A nanobody against UPF0235 protein CL469_00980

The target is UPF0235 protein CL469_00980 from an Acidimicrobiaceae bacterium: MENSCIIEARVIPRAQEQKILLQGEIIKIRITEAPVGGRGNESVCRILAKSLKIPKYLISIRSGHKSKKKRVLIEGLSEHEVKKRLSKLAD

The starting nanobody, numbered sequentially along its chain, is: EVQLVESGGGLVQTGGSLRLSCTASGSISNFHGMGWYRQVPGTQYELVAGITSSGRLLYEDSVKGRFTISRDNAKNTLYLQMNSLKPEDTGMYYCAGFLRSSGTLSWGQGTQVTVSS

Every structure and outcome described here is computed, and none has been measured.

The first variant, G33A/I51V/F98I/G103S, comes out far behind the starting design, our initial reference, in the prediction. In the reference, binder F98 lies against target I54, P55, L58 and G76, and the backbone of binder G103 hydrogen-bonds to target R85. The variant has no reliable pose. Losing the aromatic ring may be costly, as may adding a methyl group at position 33, close to target Y57.

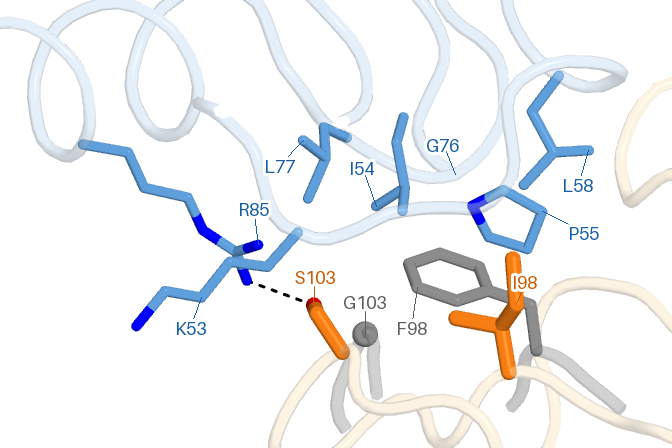
F98I and G103S near target I54, P55, L58 and R85, with old side chains gray, new ones orange and target residues blue. The close-ups each come from a single predicted structure, whose polar contacts are dashed; the text goes by what most predictions agree on, which may be fewer bonds.

H32I/G103F comes out about level in the prediction and is not kept. In CDR1, I32 reaches target L58 as well as G76. In CDR3, F103 trades the hydrogen bond to target R85 for packing against G76 and L77. Binder S54 gains a hydrogen bond to target E75 while binder F98 loses target G76, so gains and losses may cancel.

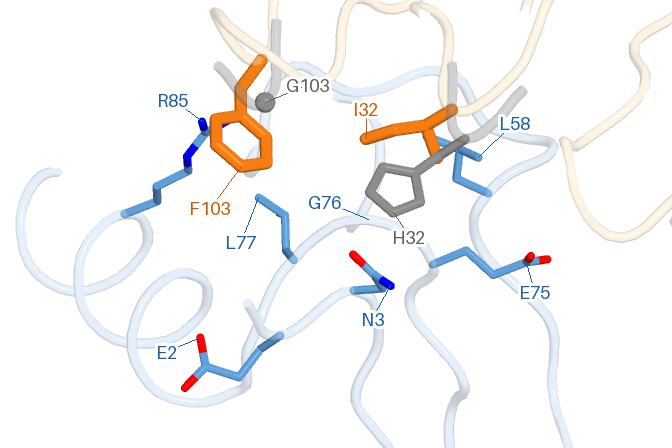
H32I and G103F with target L58, G76, L77 and R85.

M34I/L58I/F98W/S102R is predicted to leave binding about the same, and the reference stands. Binder W98 covers the same target residues as phenylalanine, suggesting that this patch accepts a larger ring. The I34 backbone hydrogen-bonds to target Y57, and CDR2 gains hydrogen bonds to target E75, but contacts with target K56 and R85 disappear.

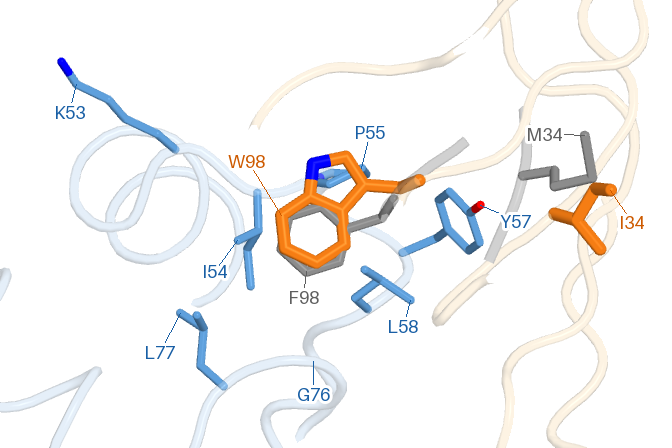
F98W and M34I with target I54, P55, Y57 and L58.

L57I/L58K/S101R is less likely to bind, by the model, and is dropped. Of these binder positions, only L58 has steady contacts in the reference, with target K56 and Y57. A lysine there might be repelled by K56, although there is no dependable pose to confirm it.

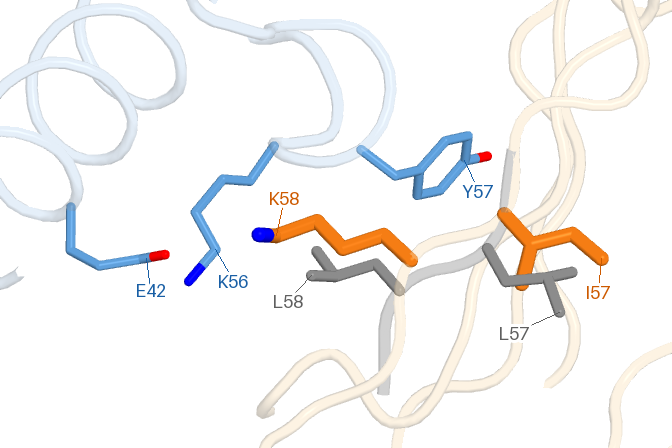
Binder changes L58K and L57I with target K56 and Y57.

G33F/I51E/L105D is predicted to weaken binding greatly. It places a ring and a charge where binder G33 and I51 only graze target Y57, and replaces the leucine resting on target P55 with a short acid. The model cannot place this variant with confidence, and crowding at position 33 is one plausible cause.

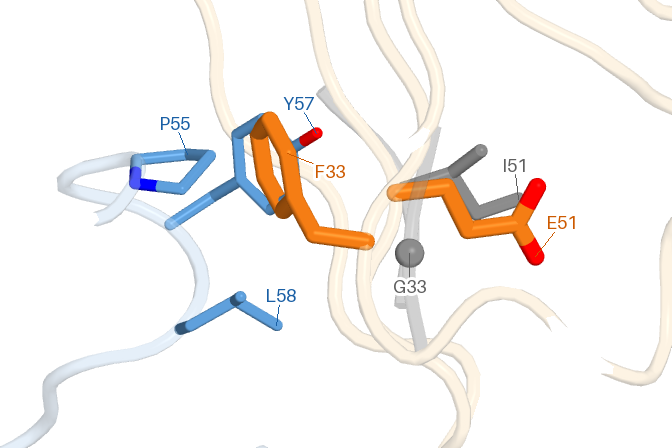
G33F and I51E laid onto the reference pose, beside target P55, Y57 and L58.

H32I/M34I falls behind in the prediction. In the reference, binder H32 meets target G76 and binder M34 brushes target Y57, but the variant has no settled pose. Each change has already appeared in a variant that held level, and the contacts do not explain why this pair does worse.

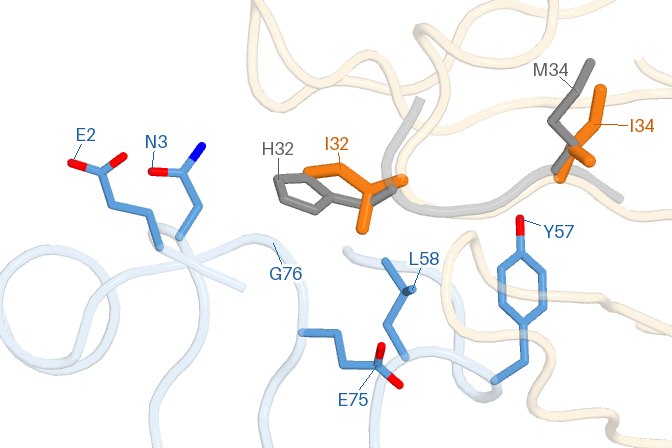
H32I and M34I with target Y57, L58 and G76.

With G50R/R56K/A96Y, binding is much less likely by the model. Binder R56 normally forms a salt bridge with target E75 and a hydrogen bond to the target Y57 backbone, a combination that lysine may struggle to reproduce. Binder G50 and A96 both border Y57 and may lack room to grow. No trustworthy pose emerges to separate these explanations.

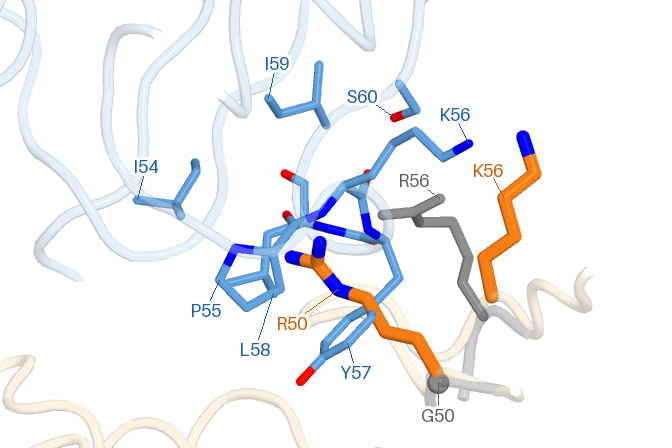
R56K and G50R laid onto the reference pose, near target Y57, L58 and S60.

G50K/R56K/R100T also comes out far behind in the prediction, leaving the starting design as the reference. Its placement is again uncertain. Since A96 is intact here and binder R100 had only a glancing contact with target N3, suspicion falls on the long cation at position 50, the loss of R56, or both.

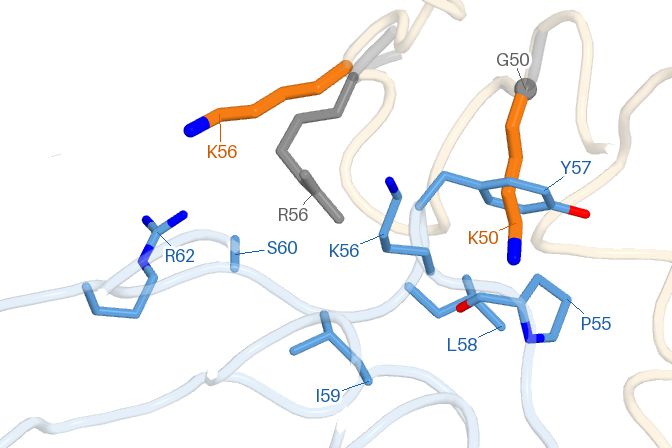
R56K and G50K laid onto the reference pose, near target Y57, S60 and R62.

H32I/I51R/G103F/L105E is predicted to strengthen binding and becomes the reference. Binder I32 contacts target M1, L58 and G76, while binder F103 settles against target I54, L77 and R85. E105 keeps the contact with target P55 and adds a hydrogen bond to target Y57, which R51 only skims. In CDR2, T52 and S54 gain hydrogen bonds to target E75. Because H32I/G103F alone was level, the advance appears to need I51R, L105E or both.

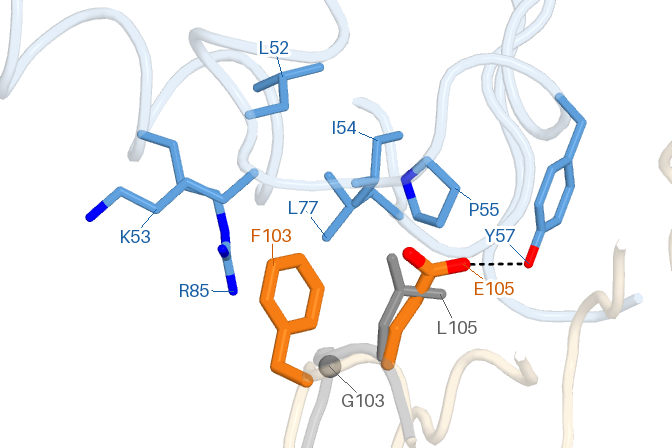
G103F and L105E with target I54, P55, Y57, L77 and R85, the old binder laid onto the new pose.

G50R/R51K/T52P lands far behind this new reference in the prediction. Binder T52 had packed against target Y57, L58 and E75 and hydrogen-bonded to E75, whereas proline has no donor to offer. The variant lacks a reliable pose, and a bulky residue at position 50 is again a possible culprit.

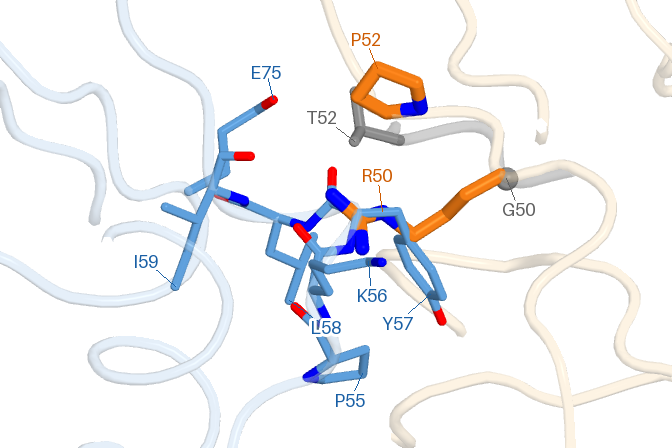
T52P and G50R laid onto the reference pose, with target Y57, L58 and E75.

F98N/R100Y/F103L is far less likely to bind, by the model. It removes both CDR3 rings from the nonpolar surface around target I54, along with an arginine that hydrogen-bonds to the target G76 backbone. No convincing complex is predicted, and small, polar asparagine seems a poor cover for that surface.

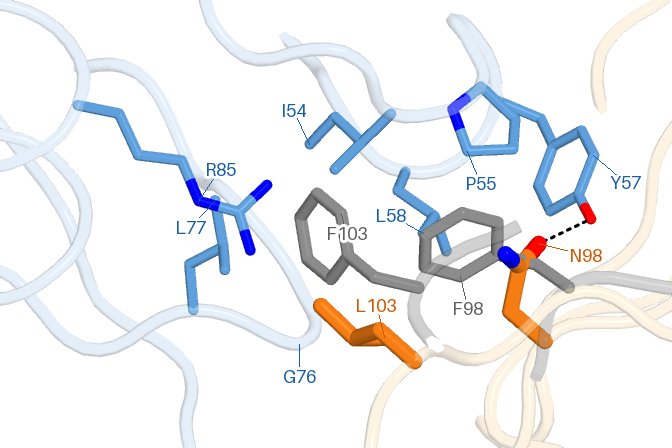
F103L and F98N with target I54, P55, L58 and L77.

For G33R/S53M, the prediction is much weaker binding. In the reference, the backbone of binder G33 hydrogen-bonds to target Y57, while binder S53 hardly reaches target M1. Arginine at position 33 could block that close approach, though the variant's pose is too uncertain to show it.

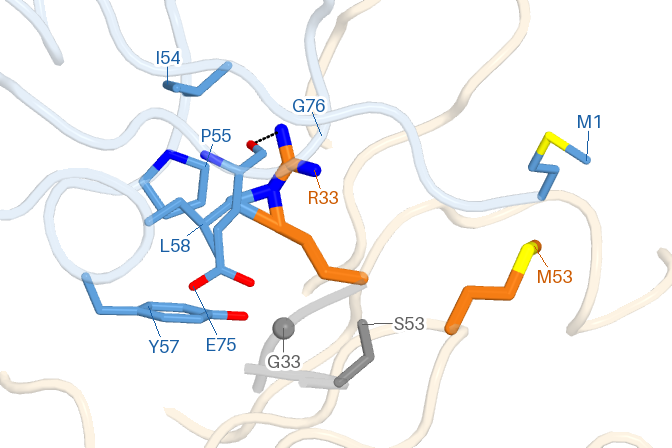
G33R and S53M with target M1, Y57 and L58.

F98V/F103E trails far behind in the prediction, and the reference holds. Only the two phenylalanines change, and no dependable pose remains, so at least one appears important. Valine probably spans too little of target I54, P55 and L58, and glutamate brings charge to target I54 and L77, for which nearby R85 evidently does not compensate.

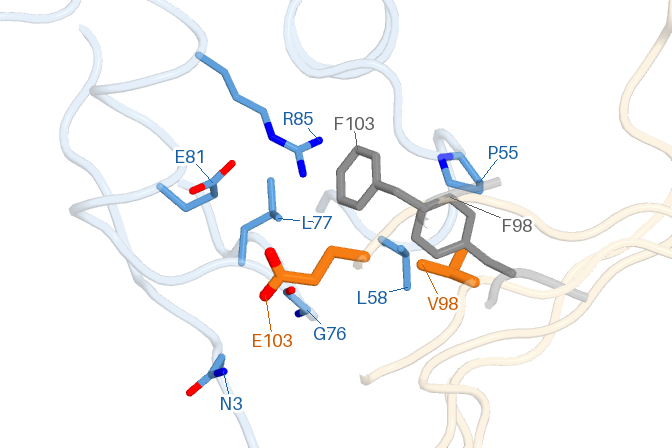
F103E and F98V with target P55, L58, L77 and R85.

I28L/G35A comes out ahead in the prediction, and both changes are carried forward. Binder A35 now packs against target Y57, which glycine scarcely reached, and binder R100 gains a salt bridge to target E2. Position 28 has no steady target contact before or after. A methyl group filling a small gap is therefore the simpler explanation, although neither change is tested alone.

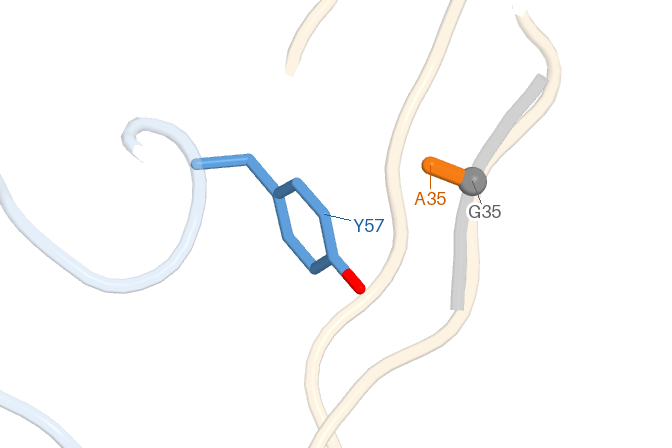
G35A beside target Y57.

G33S/R100H/E105S is predicted to weaken binding sharply. Binder S33 hydrogen-bonds to and packs against target Y57, but H100 loses the salt bridge to target E2 and S105 retains little contact with target P55. The binder's M34 also loses a backbone hydrogen bond to Y57, and its I32 and F103 lose target L58 and I54, respectively. This suggests a loosening that spreads beyond the changed sites.

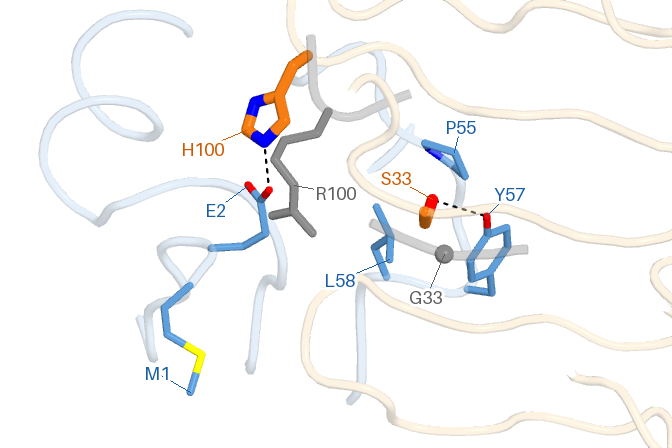
G33S and R100H with target E2, P55 and Y57.

T52M/F98L is much less likely to bind, by the model. Binder M52 lies against target Y57, L58 and E75 but lacks threonine's hydrogen bond to E75. Binder L98 keeps only target P55, giving up I54 and L58. Nonpolar bulk seems an inadequate substitute for the hydroxyl, the ring, or both.

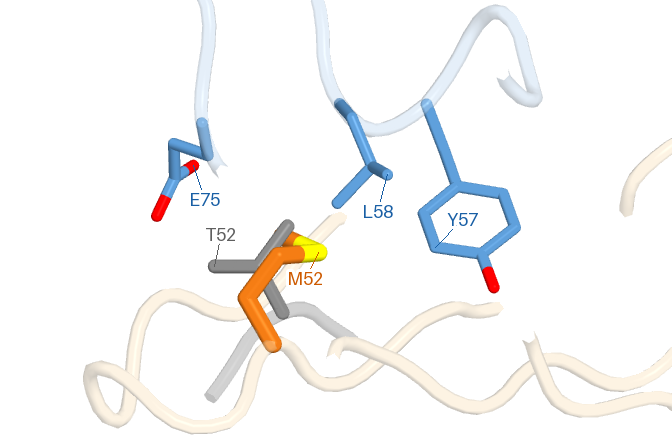
T52M with target Y57, L58 and E75.

S54Y/R56Y/F103L comes out behind in the prediction and is set aside. The tyrosines rest on target E75 and S60, but the hydrogen bond and salt bridge these positions made to E75 are gone, as is the bond to the target Y57 backbone. Binder L103 makes only faint contacts. Binder E105 regains a hydrogen bond to Y57 and binder I32 reaches E75, apparently too little to offset the losses.

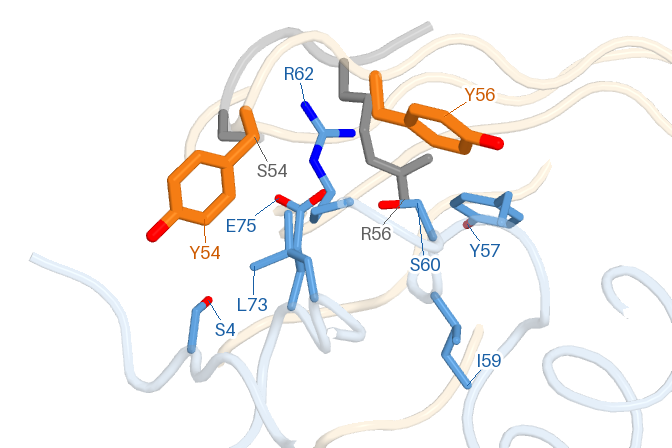
R56Y and S54Y with target Y57, S60 and E75.

M34I/L57I/L58T is more likely to bind, by the model, and becomes the reference. The contacts do not explain the gain. Binder I34 keeps the backbone hydrogen bond that methionine made to target Y57, binder I57 has no steady contact, and binder T58 touches Y57 as lightly as leucine did.

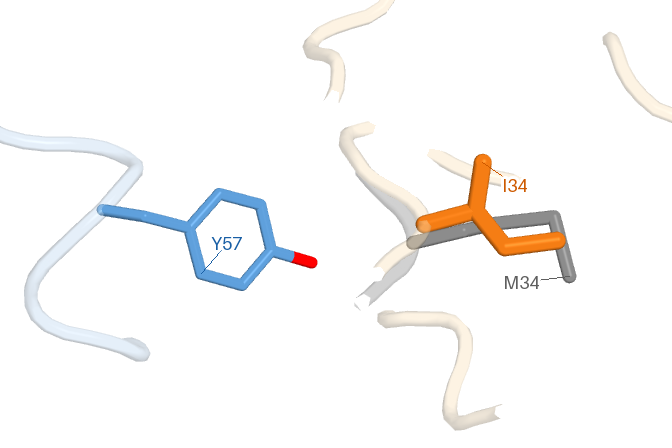
M34I beside target Y57.

This variant is the best overall, far ahead of the start in the prediction, with an interface modelled at moderate confidence. It carries I28L/H32I/M34I/G35A/I51R/L57I/L58T/G103F/L105E.

Its sequence is: EVQLVESGGGLVQTGGSLRLSCTASGSLSNFIGIAWYRQVPGTQYELVAGRTSSGRITYEDSVKGRFTISRDNAKNTLYLQMNSLKPEDTGMYYCAGFLRSSFTESWGQGTQVTVSS

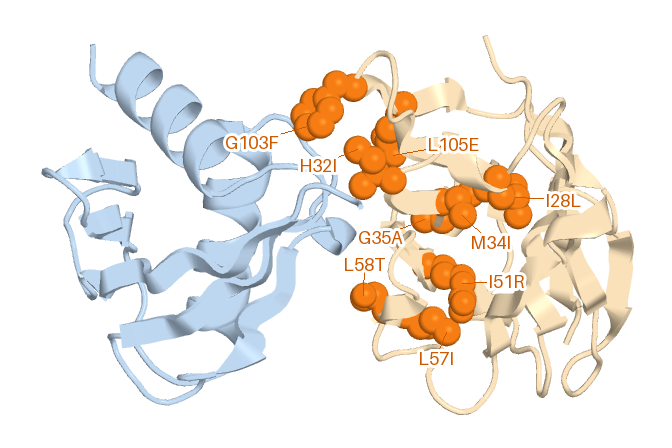
The final complex, with the target pale blue, the binder pale orange and side chains that differ from the start as orange spheres.

The predictions favor a binder that fits closely around target Y57, with backbone hydrogen bonds from binder positions 33 and 34 and packing from A35, L47 and T52. They favor aromatic rings at binder 98 and 103 over target I54, P55, L58 and L77, flanked by binder I32 and a side chain at 105 long enough to reach P55. The target's acids are best met by polar partners: binder T52, S54 and R56 for E75, and binder S53 and R100 for E2.

The predictions disfavor replacing binder G33, placing long cations at 50, using nonaromatic residues at 98 or in place of F103, and removing the hydrogen-bond donors that face target E75. Every variant combines several changes, so these preferences are inferences from recurring patterns.